User: The target is an ANTAR domain-containing protein from Intrasporangiaceae: MEPHVVAGTSPRDGVDTVFGAADDTDDHLTPVETYLLEALERLDAAESRALQLEAALAHSRDIGAAIGILMALRRLTREEAFDDLRRASMARNVKLHLLALEVVETGSISRG
The starting nanobody, numbered sequentially like the target, is: EVQLVESGGGLVQAGGSLRLSCVASGIILEYSLLAWYRQPPGNERDWVATIFSGFKFYADSVKGRFTVSRDNAKNTLYLQMNSLEPEDTATYYCWDDDNNIWGQGTLVTVSS

Backbone model:
């Protein structure tokens, strides 16, 4: 279903929603229709935020673990371990959480 | 969609203070790794500070003078800059690791 014209504008101004001939379709939403559309938008936004949170938490855990691994294996302070990770990330133009994951999986920064 | 907008830059005399803000949208600050970088005129972009979870990391050149912080309720990252020196003159950018996204920058000029 494509968007369509309200009185005074075109549908894109603006093509179809709900069918057929070249007549103008009434764009007026009922209160129930408005409520349902708003509810669906809120649900979609909430799901997107939840997925974003899950990813951020996983990245945070990987970064923390990588710092700890580098501290132990290279006998570094927390600041030094972070600095090693940051420098490698910038030098390779690789997201820091992805480099952290490499450290978690291999125990090292493969180049850097 | 992730968006970062810096503000608070301006002209300040040496020894003075400024507070920069970076308003983030589309990310959850508490779990995100966020950083400040700066680009002095005619030079490469330099790392300034990072906040990650409860940890804060600083470049040696700014330790003791700059403080990074965040306000989760306002979804905002801050850089408090004290004891400013002419060498701190630069465009300051915030950066988000998860998406490798930079803000547009805010200019800080420190005069003698």
């Amino acid at each position: 279903m494509e968007p369509h014209v309200v009185a005074g504008t075109s549908p894109r101004d603006g093509v179809d929603t709900v069918f057929g001939a070249a007549d103008d379709t009434d764009d007026h939403l009922t209160p129930v229709e408005t409520y349902l559309l708003e509810a669906l938008e809120r649900l979609d936004a909430a799901e997107s935020r939840a997925l974003q949170l899950e990813a951020a938490l996983a990245h945070s855990r990987d970064i923390g673990a990588a710092i700890g691994i580098l501290m132990a294996l290279r006998r570094l302070t927390r600041e030094e371990a972070f600095d090693d990770l940051r420098r490698a990330s910038m030098a390779r133009n690789v997201k820091l959480h992805l480099l952290a994951l490499e450290v978690v999986e291999t125990g090292s920064i493969s180049r850097g | 969609e992730v968006q970062l907008v810096e503000s608070g830059g301006g002209l300040v005399q040496a020894g003075g203070s400024l507070r920069l803000s970076c308003v983030a949208s589309g990310i959850i600050l508490e779990y995100s790794l966020l950083a400040w970088y700066r680009q002095p005129p005619g030079n490469e972009r330099d790392w300034v500070a990072t906040i990650f979870s409860g940890f804060k990391f600083y470049a040696d050149s700014v330790k003791g003078r700059f403080t990074v912080s965040r306000d989760n309720a306002k979804n905002t990252l801050y850089l408090q800059m004290n004891s400013l020196e002419p060498e701190d003159t630069a465009t300051y950018y915030c950066w988000d690791d998860d998406n490798n996204i930079w803000g547009q920058g805010t200019l800080v000029t420190v005069s003698s």

Advisor: Every structure and binding outcome here is a computer prediction, not a measurement.

User: What does D97M in the binder's CDR3 do?

Advisor: It scores below the starting design, which remains the incumbent. D97 hydrogen-bonds to the backbone of target L96 and to H97. Methionine rests against target R86 instead, and probably cannot make up for the lost polar anchoring.

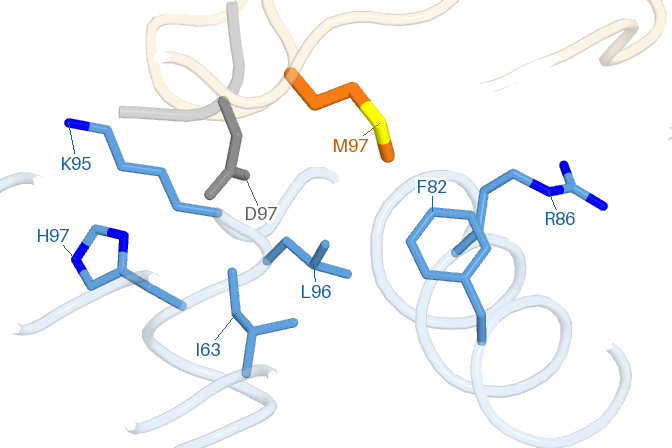
D97M near target R86, L96 and H97, with the old side chain gray, the new one orange and target residues blue. The close-ups each come from a single predicted structure, whose polar contacts are dashed; only those that persist from model to model count as bonds in the text.

User: What about I28T in CDR1 together with F55M in CDR2?

Advisor: This mutant scores above the start and becomes the incumbent. I28 lies against target L53 and F55 against target R78, whereas T28 has no stable partner and M55 only grazes target S60. The binder shifts, bringing its Y31 onto target Q52 and its W95 onto target M90. Neither mutation can be credited alone.

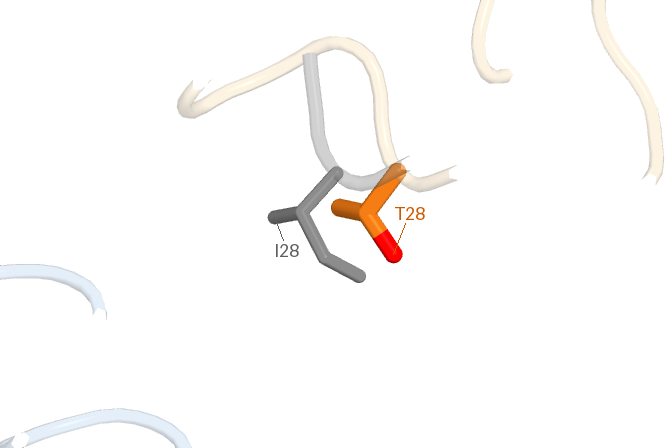
I28T, with the old binder overlaid on the new pose and no target residue near enough to draw.

User: And F57W in CDR2?

Advisor: It falls far below the incumbent. Tryptophan keeps phenylalanine's contacts with target R78, E79 and F82 and adds I67, but binder K63 loses its salt bridge to target E79. The larger ring may disturb the surrounding fit.

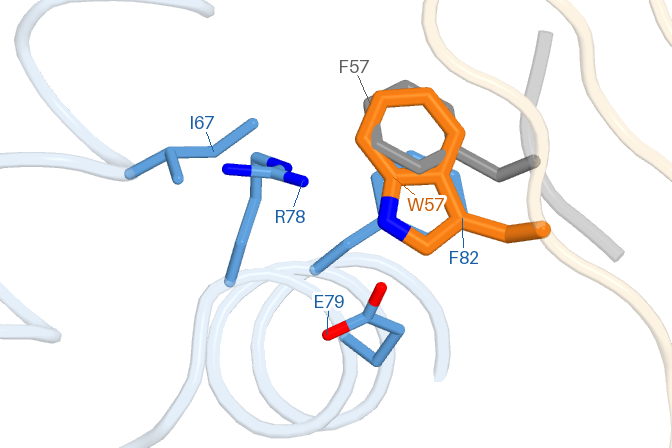
F57W beside target I67, R78, E79 and F82.

User: How does S53R in CDR2 fare?

Advisor: It scores below the incumbent. Serine only brushes target S60, while arginine hydrogen-bonds to it. The pose moves, however, and binder K63 parts from target E79, so accommodating the long, charged side chain may cost more than the bond returns.

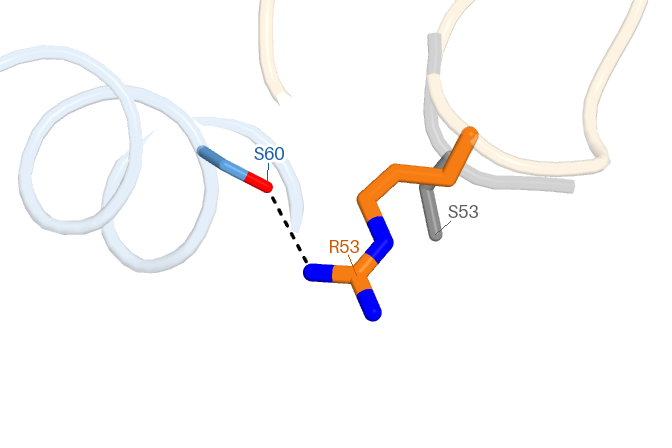
S53R near target S60, with the old binder overlaid on the new pose.

User: Suppose CDR3 takes both D97F and D98S?

Advisor: The pair lands far below the incumbent. The aspartates make backbone hydrogen bonds with target L96 and K95, respectively. The mutant cannot be placed reliably, so its contacts are unknown and the blame cannot be divided.

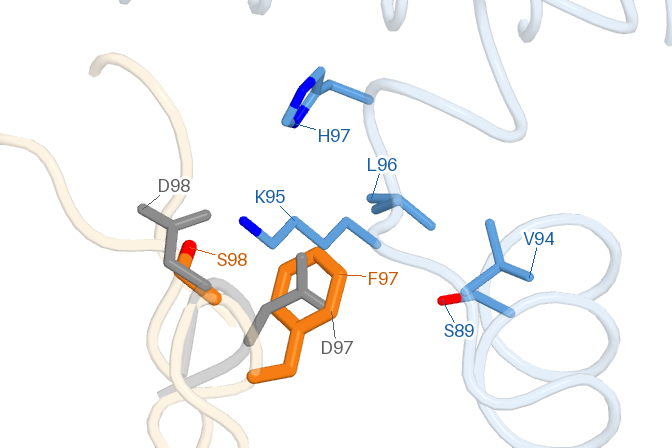
D97F and D98S near target K95, L96 and H97, with the mutant overlaid on the earlier pose.

User: What happens with Y31F in CDR1?

Advisor: It scores above the incumbent and is carried forward. Tyrosine sits against target Q52 and L53, and phenylalanine extends that contact to R49 and A56. Without the hydroxyl, the ring probably settles more easily on this partly nonpolar stretch of helix.

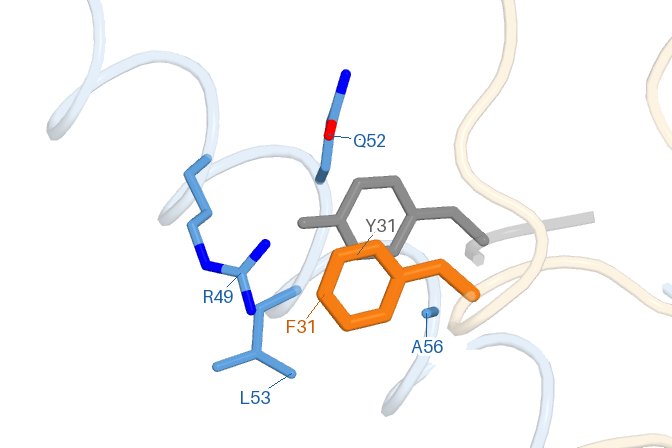
Y31F beside target R49, Q52, L53 and A56.

User: How about D97Y?

Advisor: That mutant comes in far below the incumbent. Tyrosine leans on target L96 but gives up aspartate's hydrogen bond to its backbone. The salt bridge from binder E30 to target R49 and the hydrogen bond from binder Y37 to target R86 also disappear, suggesting that the disturbance spreads.

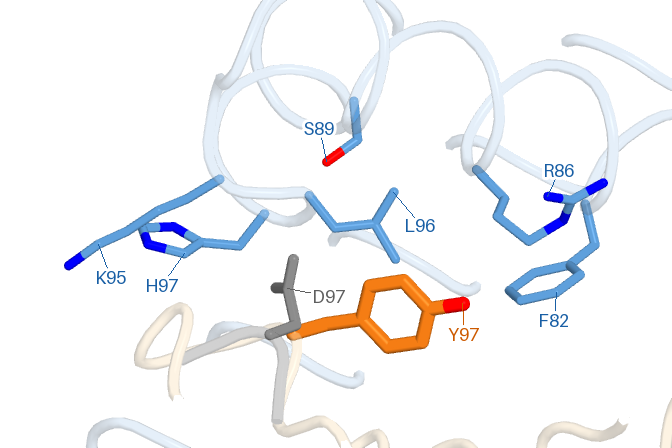
D97Y near target R86, K95, L96 and H97.

User: What does F57L do?

Advisor: It scores below the incumbent. Here phenylalanine spans target I67, R78, E79 and F82. Leucine keeps only F82 of these and meets D83 and R86 as the binder shifts and loses its contacts with target R49. A branched side chain seems a poor substitute for the flat ring.

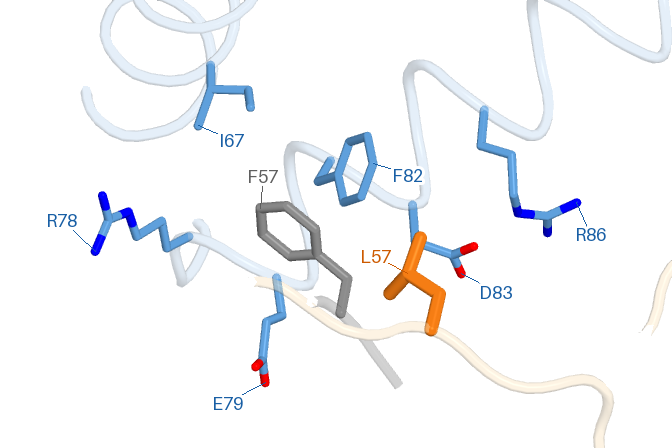
F57L among target I67, R78, E79, F82, D83 and R86.

User: And F57M?

Advisor: Methionine also scores below the incumbent. It retains target R78 and F82 but lets go of I67 and E79. With tryptophan and leucine falling short too, this site appears to favor phenylalanine's particular size and shape.

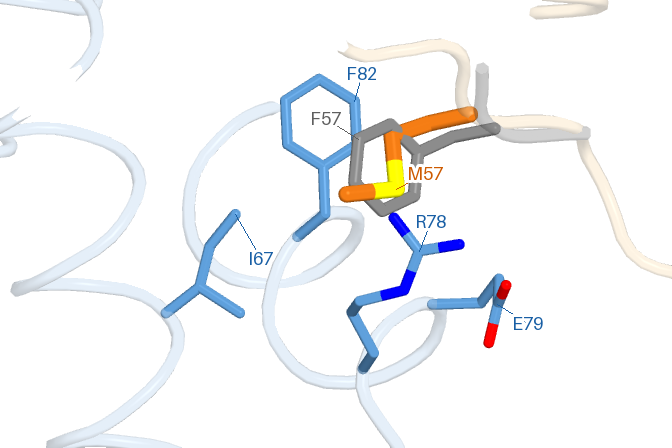
F57M beside target I67, R78, E79 and F82.

User: What comes of L33Y in CDR1?

Advisor: The mutant ends up below the incumbent. Leucine touches target L96, and tyrosine reaches F82 as well, but binder Y37 loses its hydrogen bond to target R86. The extra bulk may interfere with that polar contact.

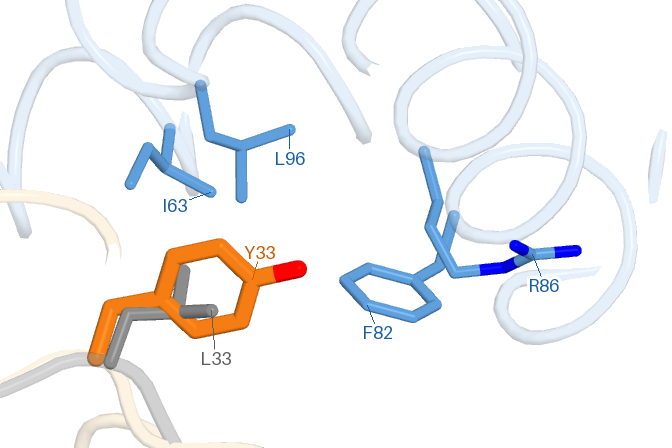
L33Y near target I63, F82, R86 and L96.

User: How does D98E compare?

Advisor: It scores about level with the incumbent, which stays. D98 has a backbone hydrogen bond with target K95, while the longer glutamate lies along that lysine and forms a salt bridge. The exchange looks roughly even.

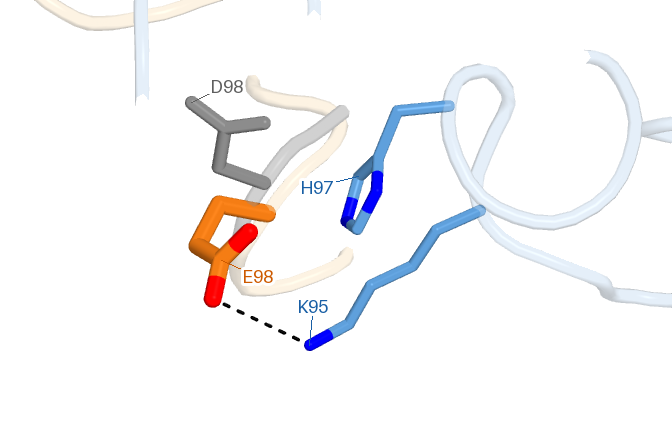
D98E beside target K95 and H97.

User: What about T50I in CDR2?

Advisor: It drops far below the incumbent. Threonine touches target F82, and isoleucine adds R86, but the binder shifts and the links from its Y37 to target R86 and its E30 to target R49 break. A larger, wholly nonpolar side chain may fit poorly beside R86.

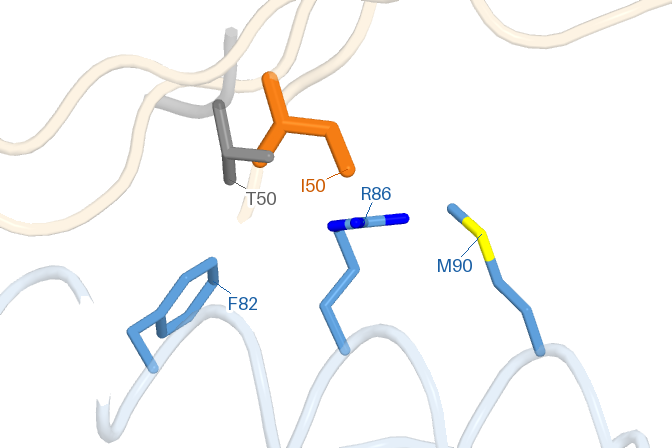
T50I near target F82, R86 and M90.

User: What does S53R do now that the binder carries F31?

Advisor: It scores far below the incumbent. Arginine again turns a glancing contact with target S60 into a hydrogen bond, and again the pose moves. This time binder E30 and F31 leave target R49 and binder Y37 releases target R86, losses that likely outweigh the new bond.

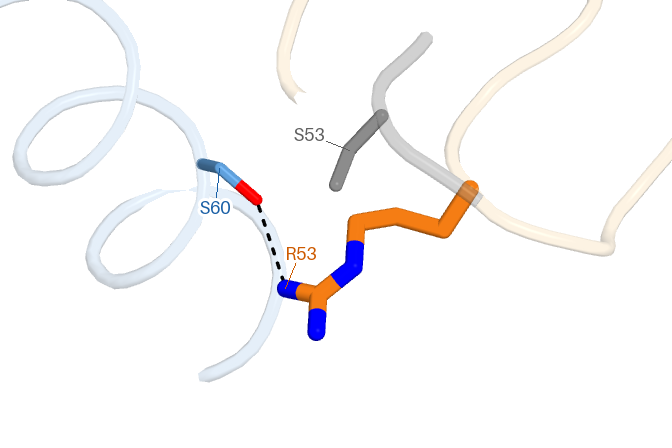
S53R beside target S60.

User: And D97F on its own?

Advisor: This mutant sits far below the incumbent. The ring contacts target R86 and L96 but cannot hydrogen-bond to the L96 backbone, and the polar links to target R49 and R86 vanish. Methionine, tyrosine and phenylalanine all forfeit that backbone bond, which suggests it is an important anchor.

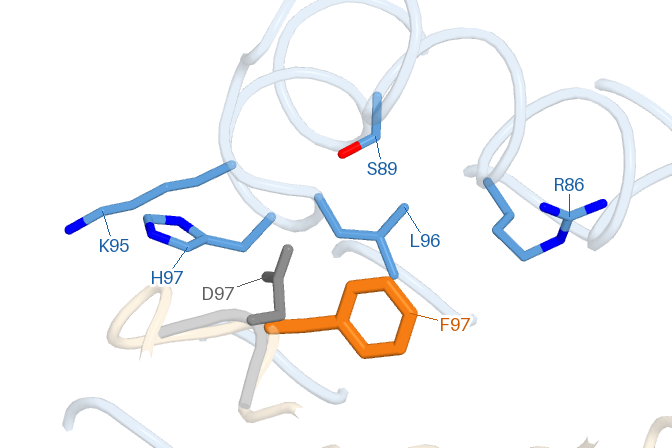
D97F near target R86, K95, L96 and H97.

User: How does D98L fare?

Advisor: It scores below the incumbent. The backbone hydrogen bond with target K95 gives way to contacts with A56 and H59, and the shifted binder loses its polar links to target R49 and R86. Since glutamate is tolerated, an acidic side chain may help hold this loop by the lysine.

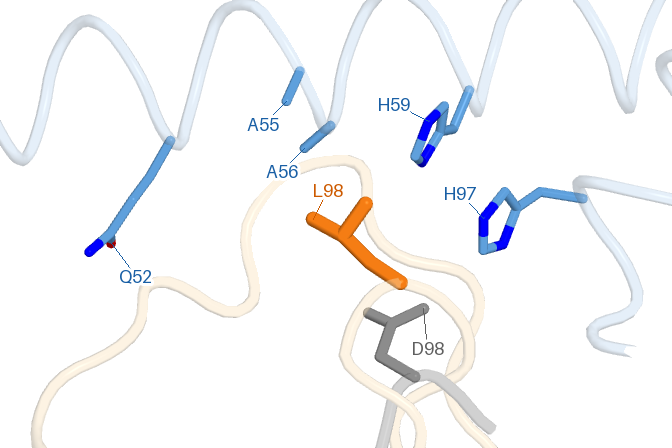
D98L near target A56, H59 and H97.

User: What happens with S53L?

Advisor: It scores above the incumbent and takes its place. Where serine skims target S60, leucine nestles against target A56 and L57, and binder F52 also gains contact with A56. Unlike arginine, leucine offers a nonpolar surface that plausibly matches this patch.

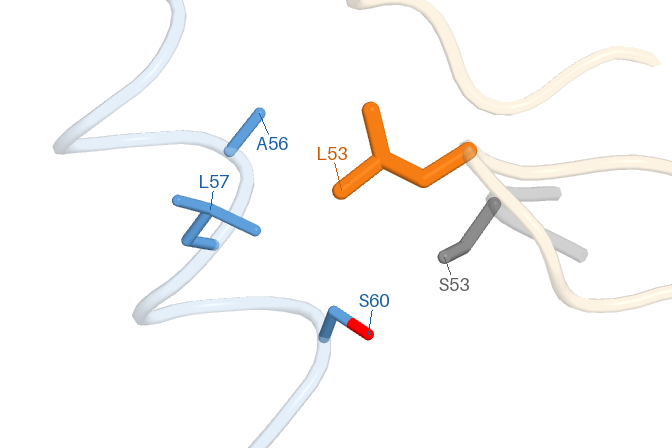
S53L beside target A56, L57 and S60.

User: What about E30W in CDR1?

Advisor: It falls far below the incumbent. Glutamate forms a salt bridge with target R49, while tryptophan finds no lasting partner. The charge pair probably matters, and bulk does not replace it.

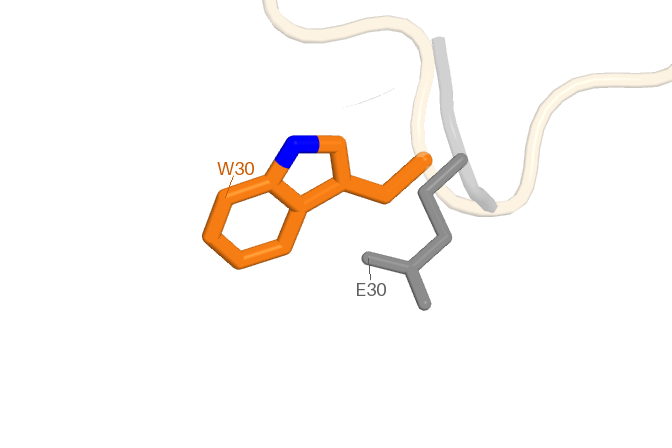
E30W, with the old binder overlaid on the new pose and no target residue near enough to draw.

User: And Y58W in CDR2?

Advisor: It scores about the same as the incumbent and is not kept. Either ring makes only marginal contact with target E79, so the swap probably changes little at the interface.

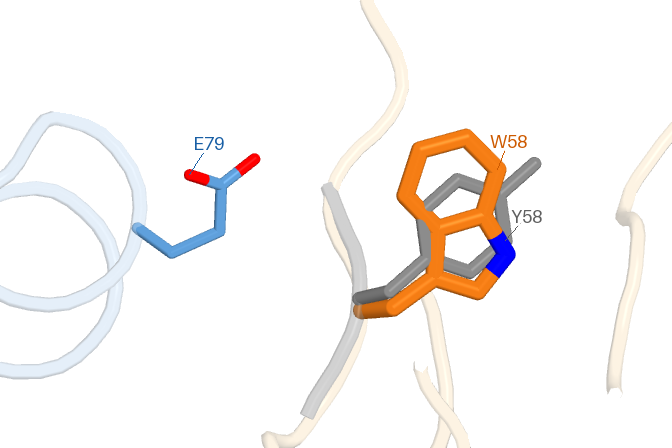
Y58W near target E79.

User: Which design is best overall?

Advisor: The incumbent carrying I28T, Y31F, S53L and F55M, which scores far above the start and has a confidently predicted interface: EVQLVESGGGLVQAGGSLRLSCVASGITLEFSLLAWYRQPPGNERDWVATIFLGMKFYADSVKGRFTVSRDNAKNTLYLQMNSLEPEDTATYYCWDDDNNIWGQGTLVTVSS

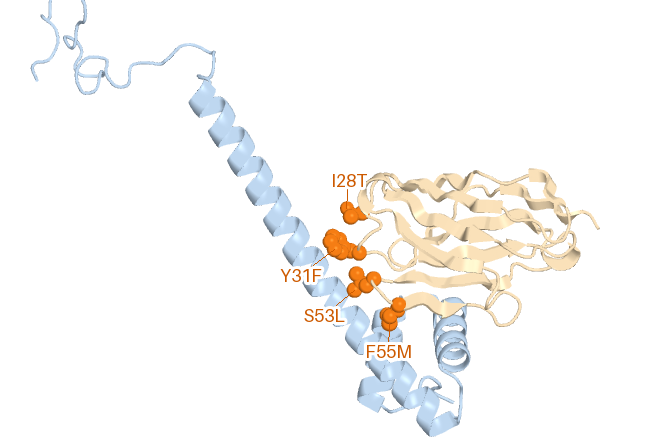
The final complex, with the target pale blue, the binder pale orange and side chains that differ from the start as orange spheres.

User: So what does this target want from a binder?

Advisor: The predictions favor well-fitted nonpolar side chains along its helices. Binder position 31 prefers phenylalanine to tyrosine against target R49, Q52, L53 and A56, and binder position 53 suits leucine against target A56 and L57. Binder F57 covers target I67, R78 and F82 and outperforms every replacement tried, while L33 and T50 do better than the larger residues tested. Binder F52 near target I63, W47 on target F82 and W95 on target M90 add packing, though none of these is mutated.

The predictions also favor keeping the polar anchors: binder E30 with target R49, D97 with the target's L96 backbone, and an acidic residue at binder position 98. The links from binder Y37 to target R86 and binder K63 to target E79 are not tested directly, but they often break in lower-scoring mutants.

Avoid arginine at binder position 53, hydrophobic replacements for the acids at 30, 97 and 98, and extra bulk at 33, 50 and 57. A new contact is not expected to improve binding if it costs those anchors.